Side-chain replacements in a nanobody designed against translation initiation factor 1A

The target is translation initiation factor 1A: MPEEEPIRVRLPEGKQVLGIVEELLGASRFRVSCKDGHTRICRIPGKFRKRANISVGDIVLVEPWDVESEEKGDILWIYTKTHANWLRQKGYI

The starting nanobody, numbered sequentially along its chain, is: QVQLQESGGGLVQAGGSLRLSCAVSGSISSFYALDWYRQAPGKQRELVASLILGPNTDYADSVKGRFTITRDNAKNTVYLQMNSLKPEDTAVYYCHAERYKGRGSDDTYEYWGQGTQVTVSS

The two are predicted to dock like this:
Amino acid sequence: MPEEEPIRVRLPEGKQVLGIVEELLGASRFRVSCKDGHTRICRIPGKFRKRANISVGDIVLVEPWDVESEEKGDILWIYTKTHANWLRQKGYI
Amino acid sequence: QVQLQESGGGLVQAGGSLRLSCAVSGSISSFYALDWYRQAPGKQRELVASLILGPNTDYADSVKGRFTITRDNAKNTVYLQMNSLKPEDTAVYYCHAERYKGRGSDDTYEYWGQGTQVTVSS
């Protein structure tokens, strides 16, 4: 059976962190203020930039790079407004 | 390396349902894209359903409302629920996944399963 919570919200696993998009930098790159206290330049694959529809203020799931881990990351997930509100209400971000 | 193995295919009558599974030999939590493709004999492989960068899903027009893609990170498995099956859904169905290649690279890793046959009889 699925989780018993009314909203299924993906949570960070391992080194992943939640973050808030602070700035769109162009070329599929984003400045993201992450919950662990680091601000990272994060990317999505260029082939998906038109489909991703990321805006300032969006909550995203970031996997920091293995090198420059405090400065760089990869965006794995872009939360809906509803899921972002849930994350805030529960204190995850 | 990561390996993908599909299961759950078979023969079903039109109007029936099947659930495909794709077992991943590693963690799926770091993948930004998890997809299903299909290929009918003599045709090119086509995208069926996709989970890319979030909960919004892309479906081929021909399967919208009938097929549902889901993921279970705890079991490292991707599913395709196929309802209201039609003979034109007959194909080999392939699991596909992509993740970032790593630091300093714009390239991605892409993985394919070996496929599972779905046959829908009229």
């Amino acid at each position: 059976m699925p989780e018993e919570e009314p909203i299924r919200v993906r949570l960070p696993e391992g080194k992943q962190v939640l973050g808030i998009v602070e700035e769109l930098l162009g070329a599929s790159r984003f400045r993201v203020s992450c919950k662990d206290g680091h601000t990272r330049i994060c990317r999505i694959p260029g082939k998906f930039r038109k489909r991703a529809n990321i805006s300032v203020g969006d909550i995203v799931l970031v996997e920091p790079w293995d090198v420059e881990s405090e400065e760089k990351g990869d965006i794995l997930w872009i939360y809906t407004k509803t899921h972002a509100n849930w994350l805030r209400q529960k204190g995850y971000i | 390396q990561v390996q993908l193995q599909e299961s759950g295919g078979g023969l079903v009558q039109a109007g029936g349902s099947l659930r495909l599974s794709c077992a991943v030999s590693g963690s799926i939590s770091s993948f930004y894209a998890l997809d299903w493709y299909r290929q009918a004999p003599g045709k090119q492989r086509e995208l069926v359903a996709s989970l890319i960068l979030g909960p919004n899903t892309d479906y081929a027009d021909s399967v919208k409302g009938r097929f549902t893609i889901t993921r279970d990170n705890a079991k490292n498995t991707v599913y395709l629920q196929m309802n209201s099956l039609k003979p034109e859904d007959t194909a080999v169905y392939y699991c596909h996944a992509e993740r970032y290649k790593g630091r300093g690279s714009d390239d991605t890793y892409e993985y394919w399963g070996q496929g599972t046959q779905v046959t829908v009889s009229s």

All structures and binding outcomes described here are computed, and none is measured.

In round 1, the binder bearing D58→Y in CDR2 is predicted to underperform the starting nanobody, which serves as the working design until a variant betters it. Binder D58 forms a salt bridge with target R51, whereas the variant cannot be placed reliably on the target. Tyrosine has no negative charge, so loss of the ion pair is the likely cost.

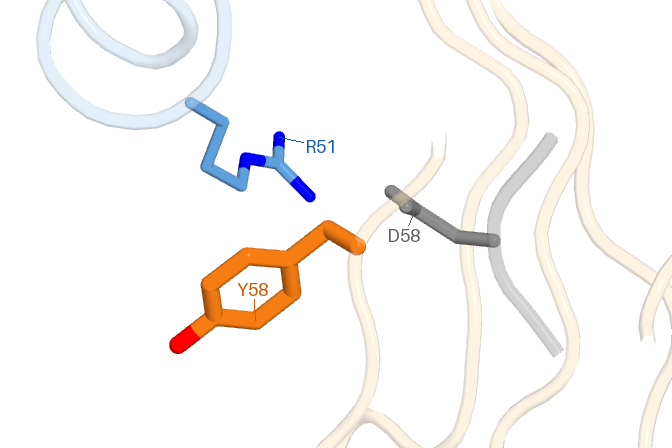
D58→Y beside target R51, with the old side chain in gray, the new one in orange and the target in blue. These views use one predicted model apiece and draw its polar contacts as dashes; only those that persist from model to model count as bonds in the text.

In round 2, G102→F in CDR3 is predicted to leave the nanobody a far poorer binder than the working design. The glycine backbone hydrogen-bonds to target R43, and no dependable complex emerges with phenylalanine. The loop may need the small size or backbone freedom of glycine.

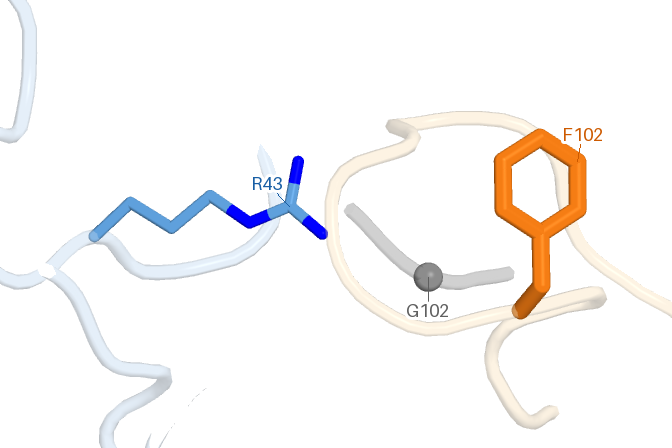
G102→F beside target R43.

Round 3 sets S29→R in CDR1 and G54→V in CDR2 against the working design, and predicted binding is worse. The backbone of binder S29 hydrogen-bonds to target R10 and Q16, while G54 only grazes target L76, W77 and I78. The variant's placement is uncertain. Repulsion from R10 or strain in the CDR2 turn could each be responsible.

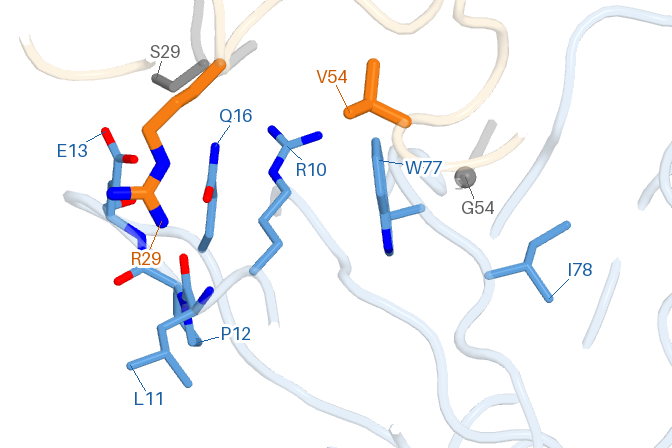
S29→R and G54→V laid onto the earlier pose, near target R10, Q16, W77 and I78.

In round 4, between the working design and a variant with L53→R in CDR2 and Y100→F in CDR3, a large predicted advantage goes to the working design. Binder L53 rests against target I44 and L76 and shares a backbone hydrogen bond with I78. Binder Y100 lies across target R43 to P45 and D74 to L76, hydrogen-bonding to the R43 and I75 backbones. The variant has no convincing fit. A charge at the nonpolar site of L53 is a plausible cause, though the two effects are not separated.

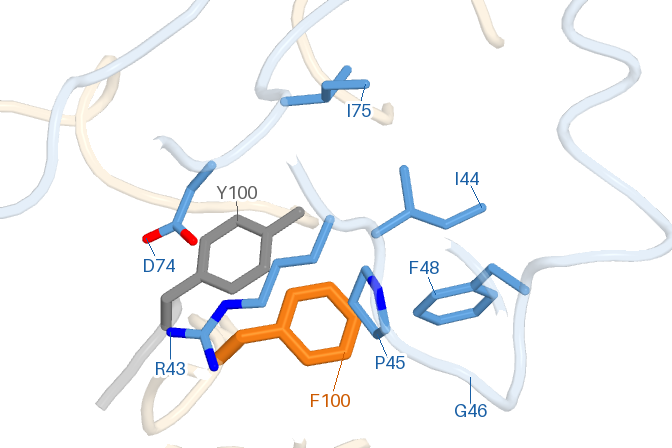
Y100→F laid onto the earlier pose, near target R43, P45, D74 and I75.

In round 5, the binder bearing L53→Y alone is predicted to underperform the working design. Its position on the target is unresolved, but the larger, more polar ring may suit the surface of target I44 and L76 less well than leucine does.

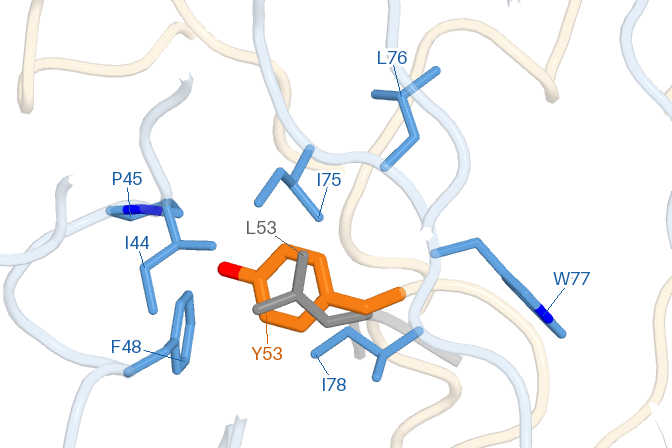
L53→Y laid onto the earlier pose, near target I44, F48, L76 and I78.

In round 6, L53→I with S105→D in CDR3 is predicted to give a far poorer binder than the working design. No reliable complex shows what becomes of the leucine contacts, or of the hydrogen bond from the S105 backbone to target R43. Isoleucine branches closer to the backbone and might disturb the pairing with target I78, but aspartate could equally unsettle CDR3.

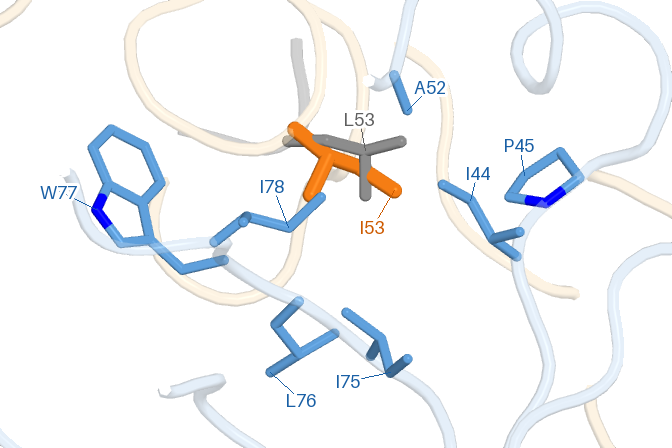
L53→I among target I44, L76 and I78.

Round 7 compares S30→D and Y32→R, both in CDR1, with the working design, and computed binding is far worse. Binder S30 makes only marginal contact with target R10, Q16, E63 and L76, while Y32 leans on target P45 and F48. The variant cannot be positioned with confidence. Arginine may be unwelcome near target R10 and K47, although the aspartate may also contribute.

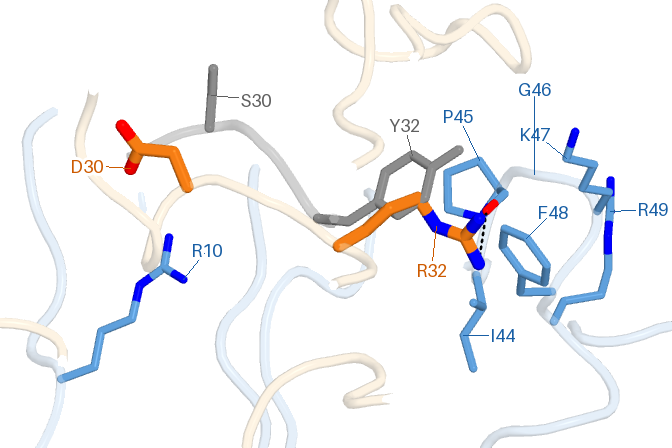
Y32→R and S30→D near target R10, P45, K47 and F48.

In round 8, with P55→G in CDR2, the predicted advantage lies heavily with the working design. Proline sits against target W77 and H83, and the glycine variant yields no trustworthy arrangement. Removing the ring probably costs both contact surface and loop rigidity.

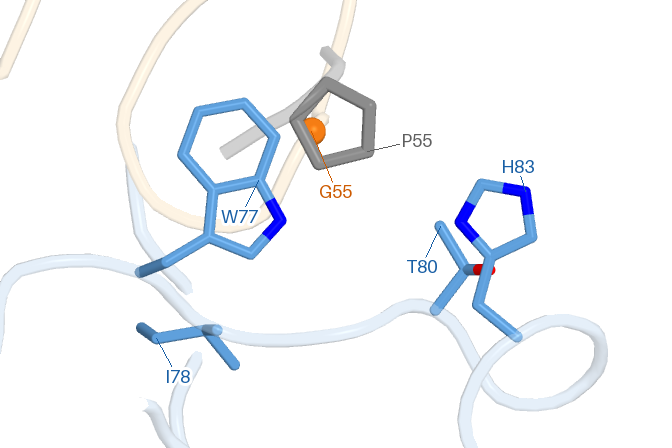
P55→G near target W77, I78, T80 and H83.

In round 9, the binder bearing S29→L is predicted to outperform the working design, and the replacement is carried forward. Leucine keeps the backbone hydrogen bond to target R10, loses that to Q16, and settles against R10 and W77. Covering this arginine stem and indole ring plausibly supplies the gain. The binder also shifts: its P55 meets target T80, its framework R71 escapes the like charge of target R10, and its Y100 loses contact with target R43.

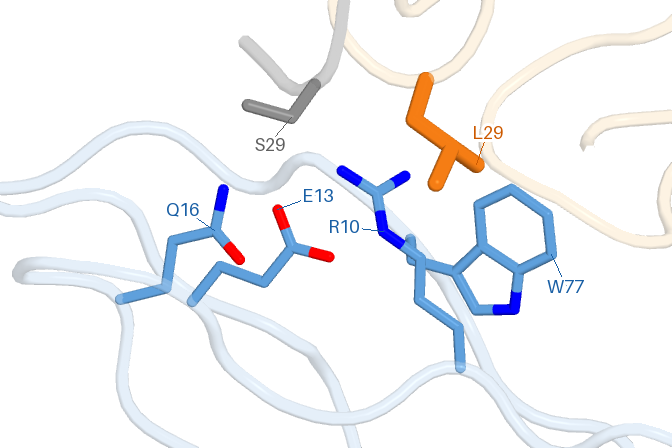
S29→L near target R10, E13, Q16 and W77.

In round 10, L29→P is predicted to leave the nanobody a far poorer binder than the new working design, and no well-defined complex results. Proline constrains the backbone and lacks leucine's reach, so it may compromise both the hydrogen bond to target R10 and the contact with W77.

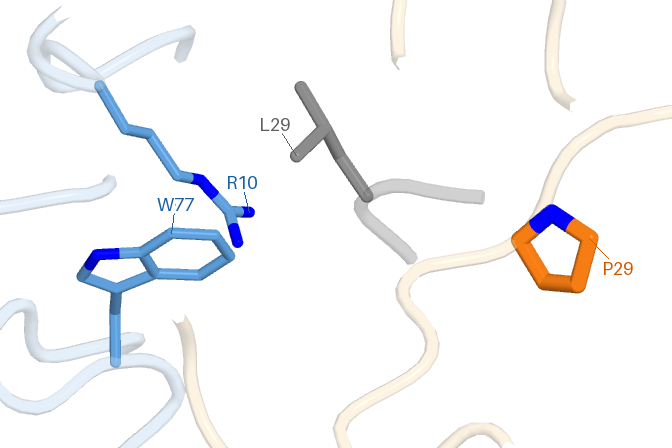
L29→P laid onto the earlier pose, beside target R10 and W77.

Round 11 tests A33→R in CDR1 and T108→Y in CDR3 against the working design, and predicted binding is far worse. Binder A33 touches target F48, and T108 just brushes target K47. The new contacts cannot be established. Both replacements add bulk, and one brings positive charge to an already basic helix, so crowding or repulsion is possible.

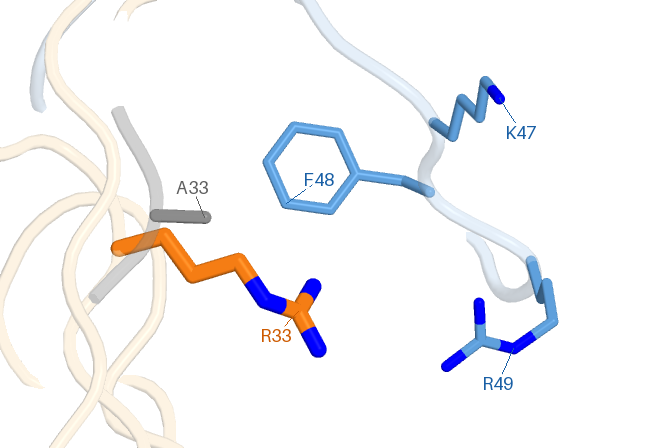
A33→R near target K47, F48 and R49.

In round 12, P55→R with D106→S in CDR3 leaves the predicted advantage with the working design. Binder R55 retains proline's contact with target T80 and adds contact with I78, hydrogen bonds to the target N53 and Y79 backbones, and a salt bridge to target D58. However, the salt bridge from binder D106 to target R43 gives way to a glancing contact with G46. The binder shifts, gaining contacts at target R8 and A52 but losing others at P45, D74 and I75. The losses appear to outweigh the gains, though neither replacement can be singled out.

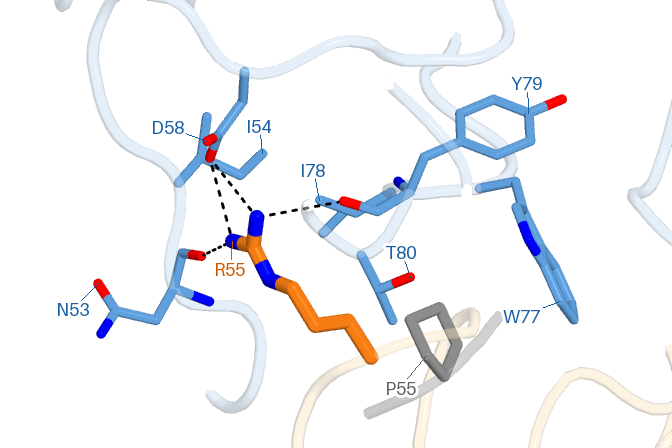
P55→R near target N53, D58, I78, Y79 and T80.

In round 13, the binder bearing Y32→E is predicted to outperform the working design, and E32 is kept alongside L29. Where tyrosine contacts target P45 and F48, glutamate lies against F48 and L76 and forms a salt bridge with R10, the likeliest source of the improvement. As the pose adjusts, binder L29, L53 and N56 reach target V9, F48 and A52, respectively, while binder Y100 loses its hydrogen bond to the target I75 backbone.

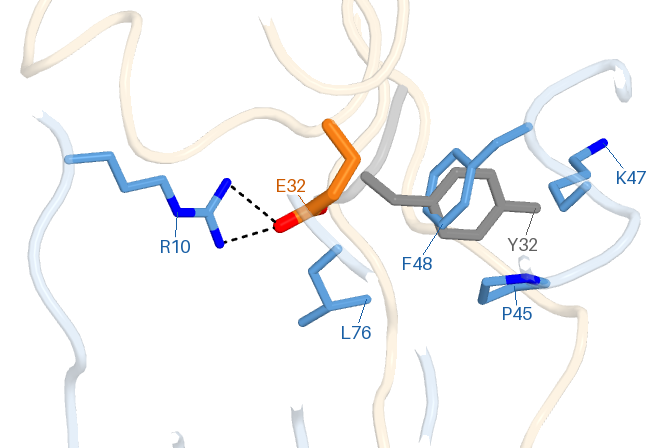
Y32→E near target R10, P45, F48 and L76.

In round 14, L29→S with D106→S is predicted to make a far poorer binder than the working design. Binder L29 covers target R8, V9, R10 and W77, while D106 pairs with target R43 and hydrogen-bonds to the G46 backbone. The variant finds no credible placement. Round 9 suggests that losing leucine accounts for at least part of the decline, and the share due to D106→S is unknown.

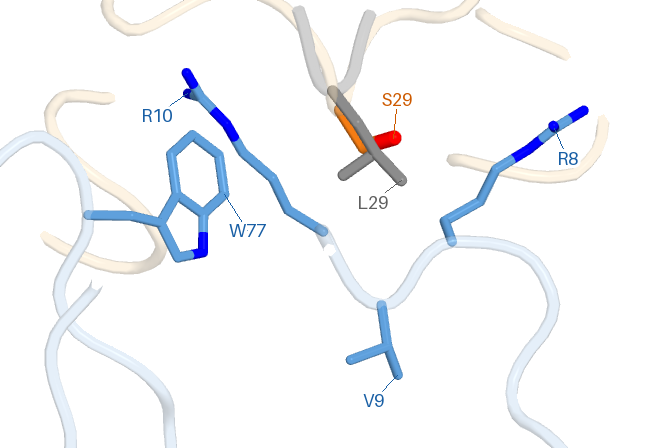
L29→S near target R8, V9, R10 and W77.

Round 15 sets D58→E and Y100→I against the working design; predicted binding is better, and both are adopted. Binder E58 preserves the salt bridge to target R51 and also lays its longer side chain against that arginine. Binder I100 gives up tyrosine's hydrogen bond to target D74 but still touches P45, D74 and L76, and adds F48. Elsewhere, the binder G104 backbone gains a hydrogen bond to target D74, and binder E32 leaves F48. Closer packing at either replaced position could explain the gain.

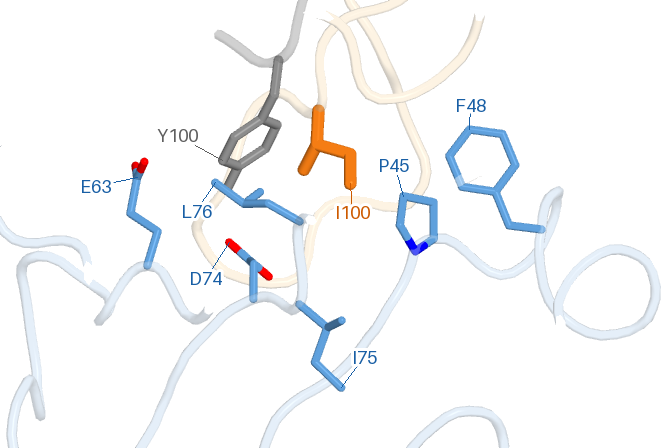
Y100→I among target P45, F48, D74 and L76.

In round 16, L34→M in CDR1 with R103→N in CDR3 gives the predicted advantage to the variant, which becomes the working design. At binder position 103, a salt bridge to target D66 is exchanged for close contact and hydrogen bonds to both its side chain and its backbone, while the backbone hydrogen bond to target D74 persists. The shorter amide may fit this loop more precisely. Neither residue at binder position 34 touches the target consistently, but an indirect effect of methionine cannot be excluded.

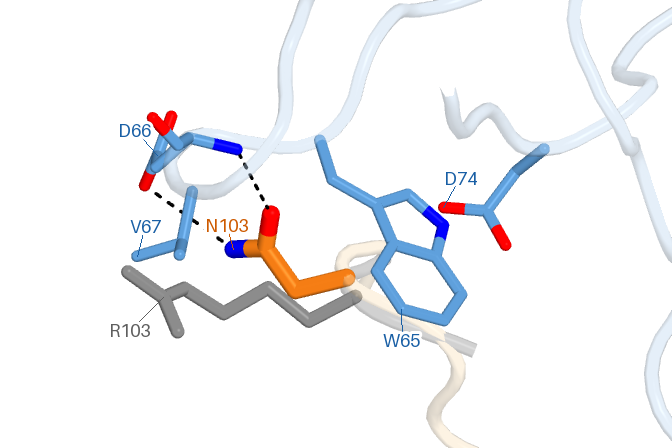
R103→N near target W65, D66, V67 and D74.

In round 17, the binder bearing N103→Y is predicted to underperform the working design. Tyrosine still touches target D66 but loses the hydrogen bonds to D66 and D74, and binder L53 parts from target I44. A new hydrogen bond from the binder N73 backbone to target R8 and a salt bridge from binder E110 to target K47 apparently do not compensate.

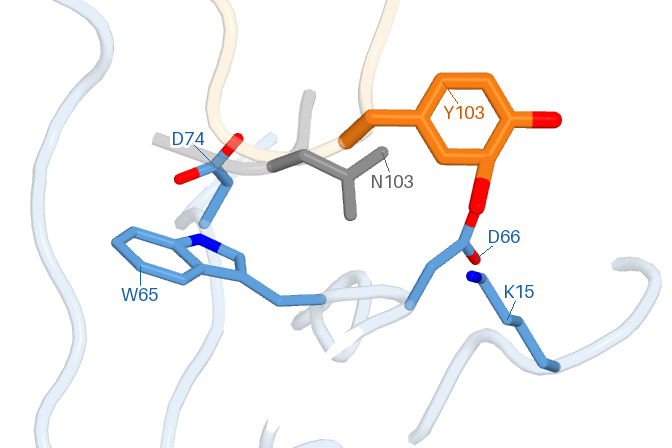
N103→Y near target W65, D66 and D74.

In round 18, E32→D with L53→Y is predicted to leave the nanobody a far poorer binder than the working design. Binder D32 keeps the salt bridge to target R10 and the contact with L76. Binder Y53 retains leucine's contacts and adds target A52 and I75, and the binder F31 backbone gains a hydrogen bond to target R10. These contacts do not explain the decline, although L53→Y is also unfavorable alone in round 5.

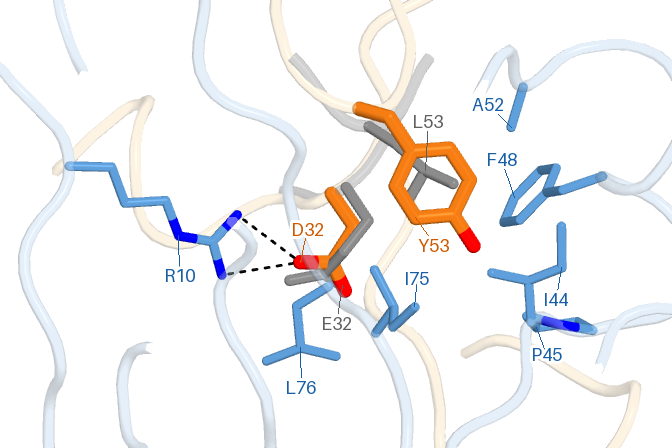
L53→Y and E32→D near target R10, I44, F48, A52, I75 and L76.

The best design overall comes from round 16 and carries S29→L, Y32→E, L34→M, D58→E, Y100→I and R103→N. It is predicted to bind far better than the starting nanobody, through a confidently modelled interface.

Its sequence is: QVQLQESGGGLVQAGGSLRLSCAVSGSILSFEAMDWYRQAPGKQRELVASLILGPNTEYADSVKGRFTITRDNAKNTVYLQMNSLKPEDTAVYYCHAERIKGNGSDDTYEYWGQGTQVTVSS

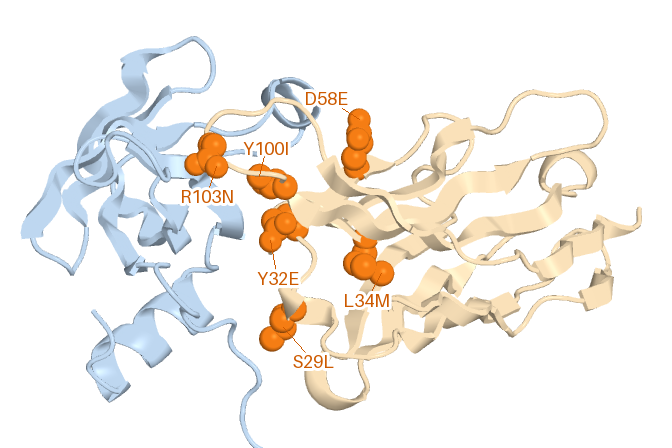
The whole final complex, with the target in pale blue, the binder in pale orange and side chains that differ from the start as orange spheres.

The predictions favor a binder that covers the target's nonpolar surface with aliphatic side chains. Binder L29 meets target W77 and R10, binder L53 meets target I44, F48, L76 and I78 while pairing with the I78 backbone, and binder I100 meets target P45, F48 and L76. Around this core, they favor acidic residues opposite basic ones: binder E32, E58, E98 and D106 face target R10, R51, K47 and R43, respectively. At binder position 103, a compact hydrogen-bonding side chain appears to suit target D66. The gains from L29 and E32 are isolated by single replacements, whereas E58, I100, M34 and N103 arrive in pairs, and E98 is never varied.

The predictions also favor retaining binder L53, P55 and G102. They disfavor proline at binder position 29, tyrosine at 53, 58 or 103, and, in the pairs tested, removal of the charge at 106. Every variant that introduces arginine, at binder position 29, 32, 33, 53 or 55, is predicted to bind less well, though always alongside a second replacement. For this target, fit and complementary charge appear to matter more than added bulk or extra contacts.